The starting design is an 82-residue minibinder that rests its fourth and fifth helices against a heme-binding protein from Thiotrichales. All structures and outcomes here are computed predictions, not experimental measurements.

Target sequence: MLLQKSVHLSLAFLCLMPLTASATEVLEERNIGMTLARDLASEAIMACREKGYSVSAVVVDKHGNQRVALRDDFASKFTLQIAEEKANATIMSGLKSGDFRAQRGDIRPELNHVEGILMMVGGLPIISGGSRIGAIGVSGAPGGEKDEACAQVALDKLEDRLGF

Starting binder sequence: GVEEVFEKFDLTDEQKEAVEEIAKYLDKALAGDPEESVKKMKELAKNLSLDVLEALFEGEQEKSSQPGQVEMYLYIVLKSVQ

Co-folded model of the target and the binder:
Amino acid sequence: MLLQKSVHLSLAFLCLMPLTASATEVLEERNIGMTLARDLASEAIMACREKGYSVSAVVVDKHGNQRVALRDDFASKFTLQIAEEKANATIMSGLKSGDFRAQRGDIRPELNHVEGILMMVGGLPIISGGSRIGAIGVSGAPGGEKDEACAQVALDKLEDRLGF
Amino acid sequence: GVEEVFEKFDLTDEQKEAVEEIAKYLDKALAGDPEESVKKMKELAKNLSLDVLEALFEGEQEKSSQPGQVEMYLYIVLKSVQ
Repeated sequence: MLLQKSVHLSLAFLCLMPLTASATEVLEERNIGMTLARDLASEAIMACREKGYSVSAVVVDKHGNQRVALRDDFASKFTLQIAEEKANATIMSGLKSGDFRAQRGDIRPELNHVEGILMMVGGLPIISGGSRIGAIGVSGAPGGEKDEACAQVALDKLEDRLGF
Repeated sequence: GVEEVFEKFDLTDEQKEAVEEIAKYLDKALAGDPEESVKKMKELAKNLSLDVLEALFEGEQEKSSQPGQVEMYLYIVLKSVQ
């Protein structure tokens, strides 16, 4: 009787101290800062201006939180939301938003009901050192492919600052 | 536009009428009368596939003087259909 009580306490103590595999308690991650995000958004707007388009450009961070939102002088206010949601489609998928739409037609009906994400052409990932550090979305040109081209010009122009 | 959608998709007569009516209501919404027009576009869109809707609005966007507004109305319509 005393021996069983002692064994029970020892087993209960071992059972109350589980060995958990704690891989990482404090995460470190690469994420886009405001200065690079601002310059990317500005360069996308300027690339669109050269084509005669007035657009909004929004940069979101690695988690889809807005970092910078710029609206050109004649872009509708609604292009800000649309640009951000194209960028968030890229954050969700890791793909250009146009490629996400083309590849995942099977889930477009469901995802069209998810707030904050828009499966339309005009979103591009921002890659630095092999990591996606954010995304850029553009809205307001007369076609999503033209929006995407403006974003691509910005990424190409700033490639040295992205580490390419 | 409407004709490109008709060439690309095998639509019923009812679906063709819905596509034509959506294009008309889009023009009305862009002209500054959006409230009833958006309601009508949502109703008409219920029997069209997402591919048809995307093709229609993207074709209208390419020729519009208000491409950001066309994109907004596509956004609204896409979010309203199941």

On binder helix 4, Leu50 lies against target Arg108 and Pro109, and the acidic Asp51, Glu54 and Glu58 pair with target Arg108 or Arg101. Binder Gln61 and Pro67 meet the target loop at Ala141 and Pro142.

On binder helix 5, Glu71 sits against target Ile82 and Met120, forming a salt bridge to Lys86 and a hydrogen bond to Ser139, with the target's like-charged Asp147 nearby. Binder Met72 and Leu74 cover target Phe78 and Met120 respectively. Binder Tyr75 hydrogen-bonds to target Gln81 and Glu85, and binder Lys79 to the target backbone at Asn112, Val114 and Ile117. Each trial edits the best design so far, called the template.

In trial 1, the E54D variant is predicted to engage the target more strongly than the starting design. Binder Glu54 leans on target Arg101 but forms a salt bridge only with Arg108, whereas Asp54 bridges both. The shorter side chain may hold its charge better between the two arginines. Binder Asp51 loses its bridge to target Arg108, and a repulsion between binder Glu62 and target Glu145 also disappears. E54D enters the template.

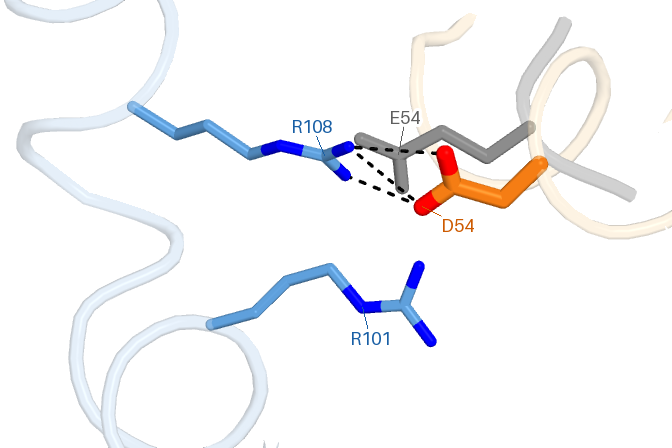
E54D beside target Arg101 and Arg108, with the old side chain gray, the new one orange and target residues blue. The close-ups each come from a single predicted structure, whose polar contacts are dashed; the description keeps to bonds found in a majority of the models.

Once Q61F+E71Y+K79I is introduced in trial 2, the predicted interaction weakens sharply. The variant cannot be placed reliably, so its contacts are unknown. The edits remove the polar groups that tie binder Gln61 and Lys79 to the target backbone and binder Glu71 to target Lys86 and Ser139. Those losses probably matter, though their shares cannot be separated. The template stands.

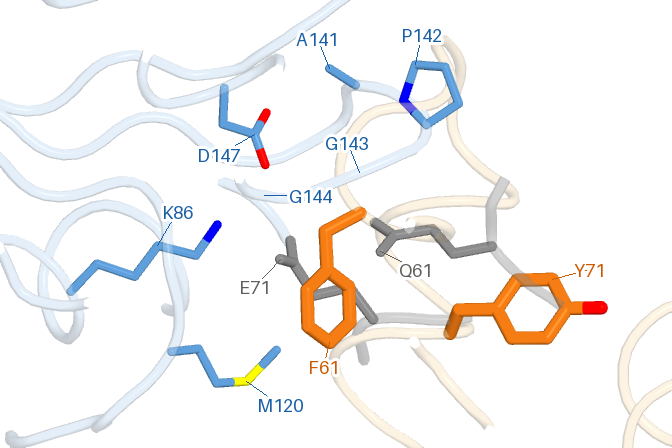
E71Y and Q61F, overlaid on the template's pose, near target Lys86, Met120, Ala141, Pro142 and Asp147.

Modelled binding after K24E+Q82N, trial 3, is better than that of the template. Binder position 24, on helix 2, has no lasting target contact with either charge, and the terminal residue 82 only grazes target Pro109 and His113 before and after. Binder Gln69 newly meets target Phe78, but contacts at the edited sites do not explain the gain. Both edits are carried forward.

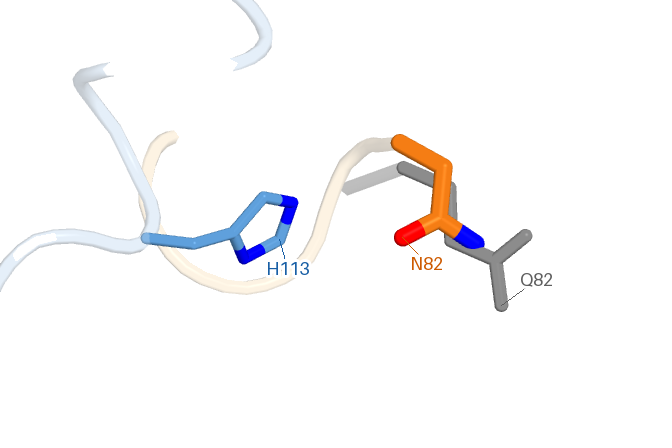
Q82N beside target His113.

Trial 4's D54E+Q61M+M72I variant is expected to engage the target far less strongly than the template. Binder Met61 still touches target Pro142 but loses the hydrogen bond to Ala141, while binder Ile72 keeps target Phe78 and adds Ile82. Binder Glu54 bridges both target arginines this time, so that pairing is not unique to aspartate. Undoing the earlier shortening may contribute, as may a branched isoleucine in the helix, but neither is isolated. The edits are dropped.

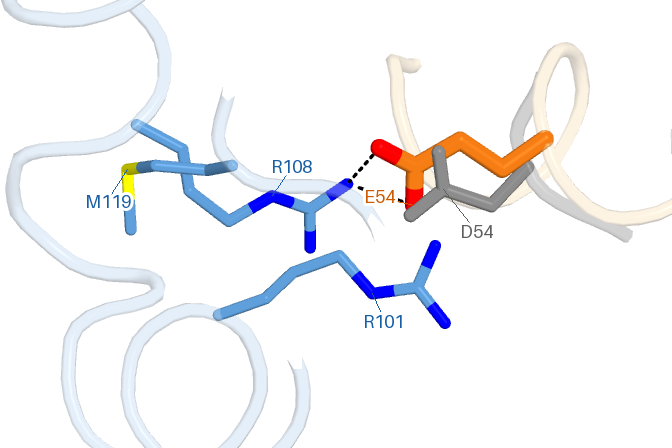
D54E with target Arg101, Arg108 and Met119.

With G1S+M72Y+L74M in trial 5, the computed interaction strengthens. Binder Tyr72 reaches both Phe78 and Ile82 of the target, where methionine meets only Phe78. Binder Met74 keeps leucine's contact with target Met120, and position 1 stays off the interface. An aromatic ring plausibly suits this hydrophobic patch, although isoleucine reaches the same pair in trial 4 and no single edit can take the credit. All three join the template.

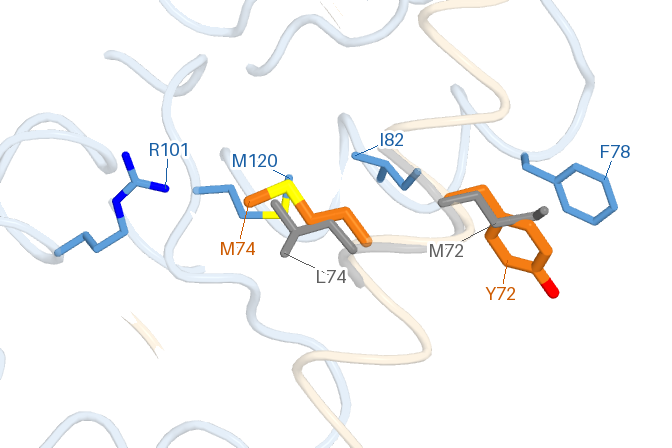
M72Y and L74M among target Phe78, Ile82, Arg101 and Met120.

Predicted binding after G68Y, trial 6, is far worse than the template's. Binder Gly68, on helix 5, just brushes target Thr79 and Gly140, while tyrosine presses against target Ser76 and Gly140. Meanwhile, packing is lost between binder Pro67 and target Ala141, and between binder Lys79 and target Asn112. The ring may wedge the helix out of its seat, so glycine stays.

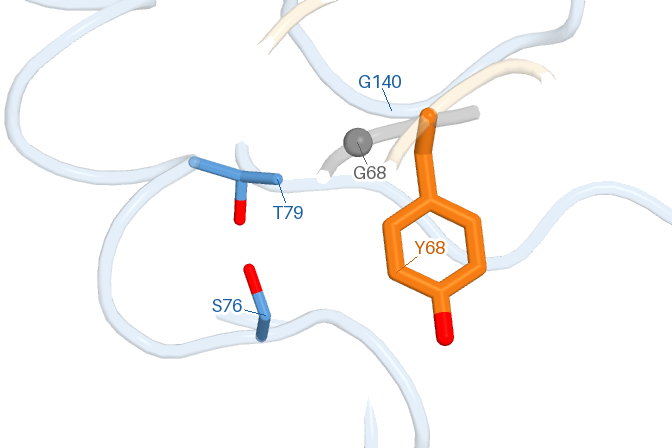
G68Y beside target Ser76, Thr79 and Gly140.

In trial 7, the L50R variant is modelled as engaging the target far less strongly than the template. Binder Arg50 keeps leucine's contacts with target Arg108 and Pro109 and adds Asn112. It also puts a positive charge next to target Arg108, which loses its salt bridge to binder Asp51. Repulsion likely outweighs the added packing, and leucine is retained.

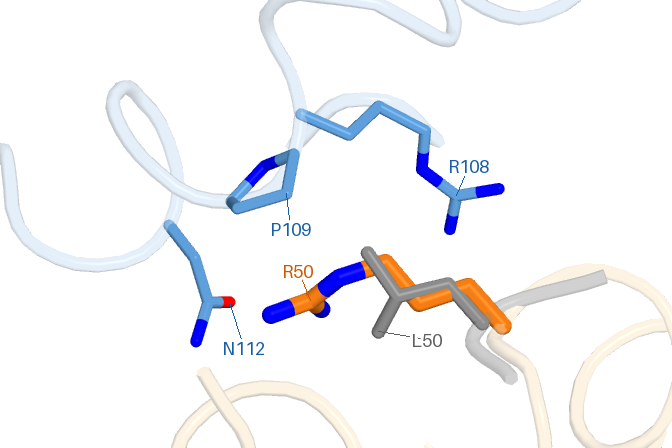
L50R with target Arg108, Pro109 and Asn112.

Once P67Q+E71V is made in trial 8, the predicted interaction weakens greatly, and no dependable pose emerges. Binder Pro67 normally fits against the target loop from Gly140 to Pro142, which a flexible glutamine may do poorly. Valine cannot reproduce the polar bonds from binder Glu71 to target Lys86 and Ser139. Either edit could be responsible, and neither is kept.

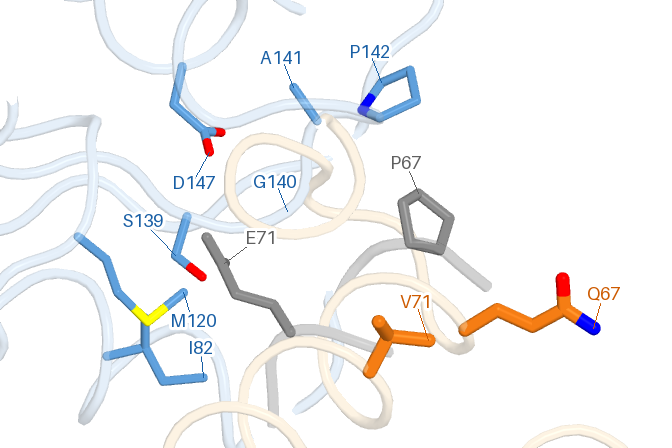
E71V and P67Q, overlaid on the template's pose, near target Ile82, Met120 and Ser139 through Pro142.

Computed binding after D54K+E71Q+L78M, trial 9, is far worse than that of the template. The new pose is uncertain, but charge offers a likely reason: binder Lys54 would face target Arg101 and Arg108, and neutral binder Gln71 cannot form a salt bridge with target Lys86. Binder Leu78, on helix 5, bonds to target Asn112 through its backbone, which methionine could in principle preserve. The template is unchanged.

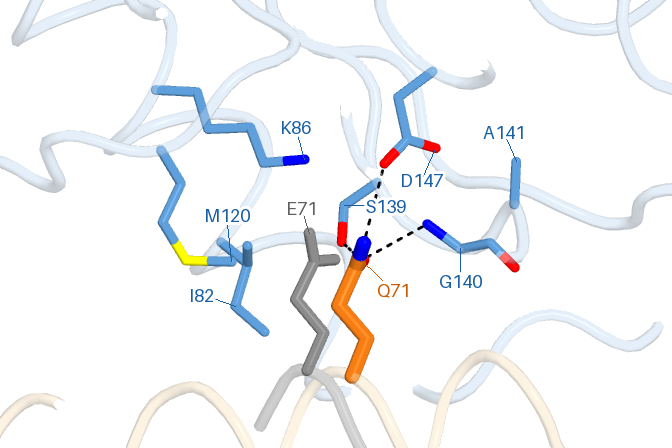
E71Q among target Ile82, Lys86, Met120, Ser139 and Asp147.

Trial 10's L50H+E71A+N82L variant is predicted to engage the target much less strongly than the template. It has no trustworthy placement. Alanine strips binder position 71 of its carboxylate and most of its reach toward target Ile82 and Met120, while histidine replaces the leucine lying on target Arg108 and Pro109. These seem likelier causes than the change at binder Asn82, which only skims target His113. All three edits are discarded.

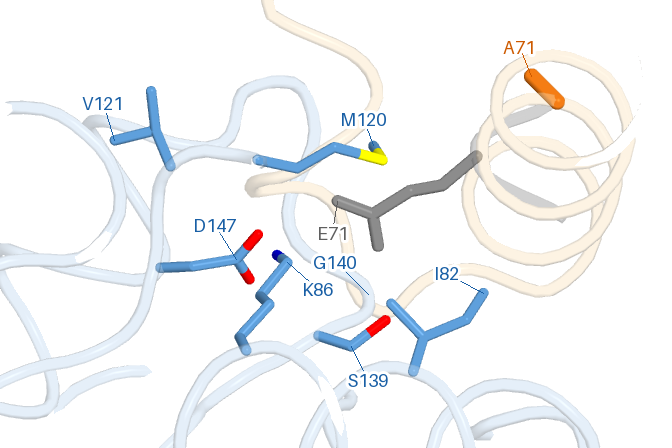
E71A, overlaid on the template's pose, near target Ile82, Lys86, Met120 and Ser139.

When E58S is introduced in trial 11, the modelled interaction weakens substantially. Binder Glu58 forms a salt bridge with target Arg101, but the short, neutral serine makes no stable target contact. The bridge from binder Asp51 to target Arg108 also goes, and a new hydrogen bond from binder Gln69 to target Ser76 apparently cannot compensate. This suggests that the acid is important, and it stays.

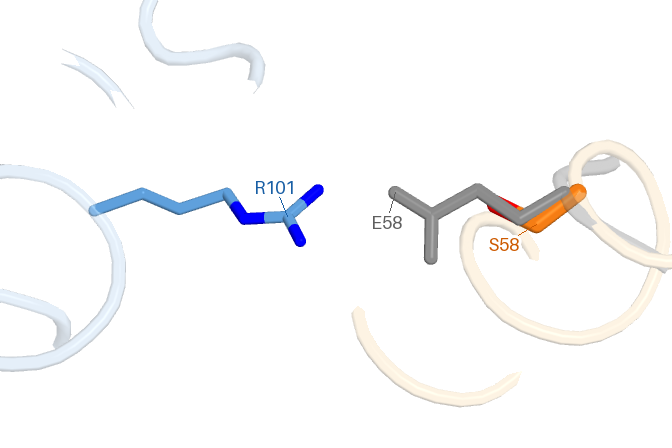
E58S beside target Arg101.

Expected binding after Q61M+P67I, trial 12, is far worse than the template's. Binder Met61 retains target Pro142 but gives up the hydrogen bond to the Ala141 backbone. Binder Ile67 touches the same target loop residues as proline, so contacts reveal little there. Proline's rigid ring may help shape the start of helix 5, though this pair of edits does not prove it. Neither is adopted.

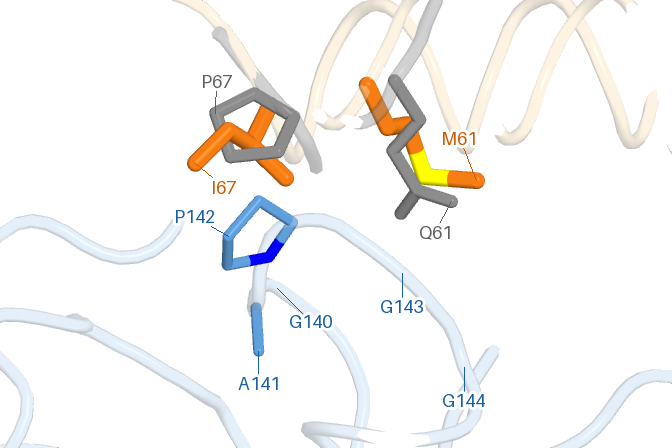
P67I and Q61M along the target loop from Gly140 to Gly144.

In trial 13, the L78G variant is predicted to engage the target less strongly than the template. The backbone hydrogen bond from binder position 78 to target Asn112 survives, leaving the decline unexplained by contacts. Glycine's flexibility and missing side chain may make helix 5 less stable. Leucine remains.

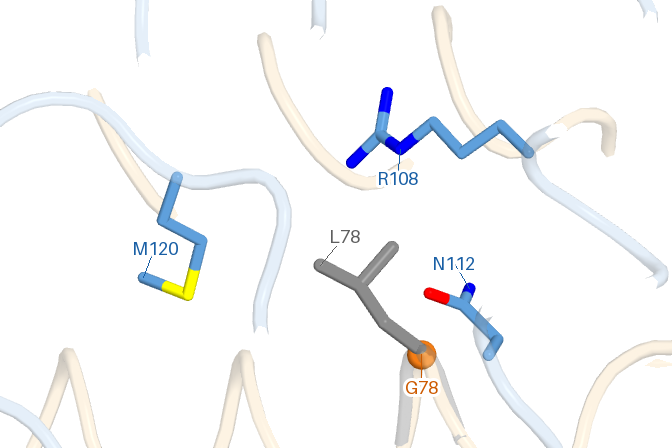
L78G with target Arg108, Asn112 and Met120.

With E58D+G68M+E71W in trial 14, the computed interaction weakens severely, and the binder finds no reliable position. Aspartate shortens the acid that reaches target Arg101, methionine adds bulk near target Thr79 and Gly140, and tryptophan removes the charged partner of target Lys86. Each could plausibly hurt, and the template keeps none of them.

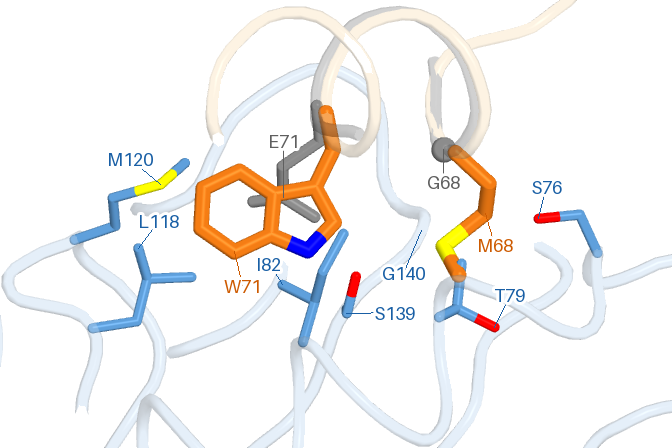
E71W and G68M, overlaid on the template's pose, near target Ser76, Thr79, Ile82, Met120 and Gly140.

Predicted binding after Q61M+Y72F+L78I, trial 15, is about on par with that of the template. Binder Phe72 covers target Phe78 and Ile82 as tyrosine does, suggesting that the hydroxyl is dispensable. Binder Ile78 loses the backbone bond to target Asn112, only brushing it and Arg108. Binder Met61 again lacks the bond to target Ala141, so Q61M alone may not explain trials 4 and 12, although its companions here could be offsetting a cost. The template stands.

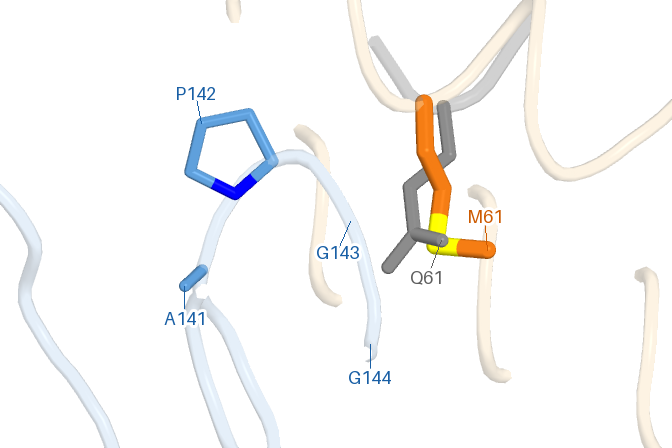
Q61M beside target Ala141, Pro142, Gly143 and Gly144.

The best design overall comes from trial 5 and carries G1S+K24E+E54D+M72Y+L74M+Q82N. It is predicted to bind far better than the starting design, and its interface is modelled with confidence.

Final binder sequence: SVEEVFEKFDLTDEQKEAVEEIAEYLDKALAGDPEESVKKMKELAKNLSLDVLDALFEGEQEKSSQPGQVEYYMYIVLKSVN

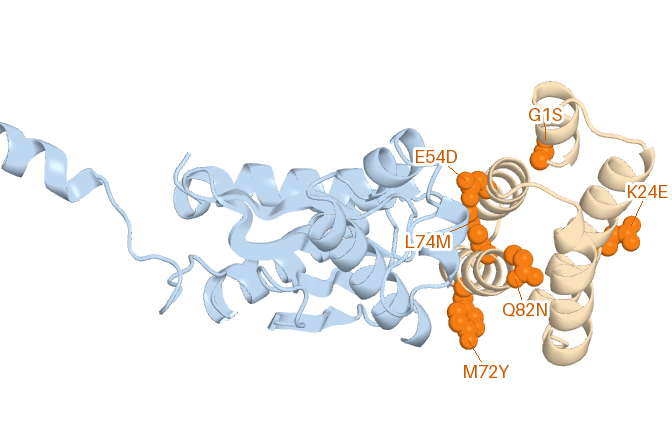
The final complex, with the target pale blue, the binder pale orange and side chains that differ from the start as orange spheres.

The predictions favor a binder with an acidic face toward target Arg101 and Arg108: aspartate at binder position 54 and glutamate at 58, with leucine nearby at 50. They also favor binder Glu71 against target Lys86 and Ser139. Every variant replacing it loses a reliable pose, though always alongside other edits. Target Phe78 and Ile82 appear to suit an aromatic ring at binder position 72, and target Met120 a hydrophobic side chain at binder position 74. Binder Tyr75 and Lys79 supply hydrogen bonds in the best design, but neither is tested alone, while binder positions 61 and 78 allow some variation.

Near the target's Gly140 loop, the predictions favor keeping binder Gly68 and, less certainly, Pro67. On the binder, they argue against positive charge facing the target arginines, loss of the acid at 58 or 71, bulk at 68 and glycine at 78.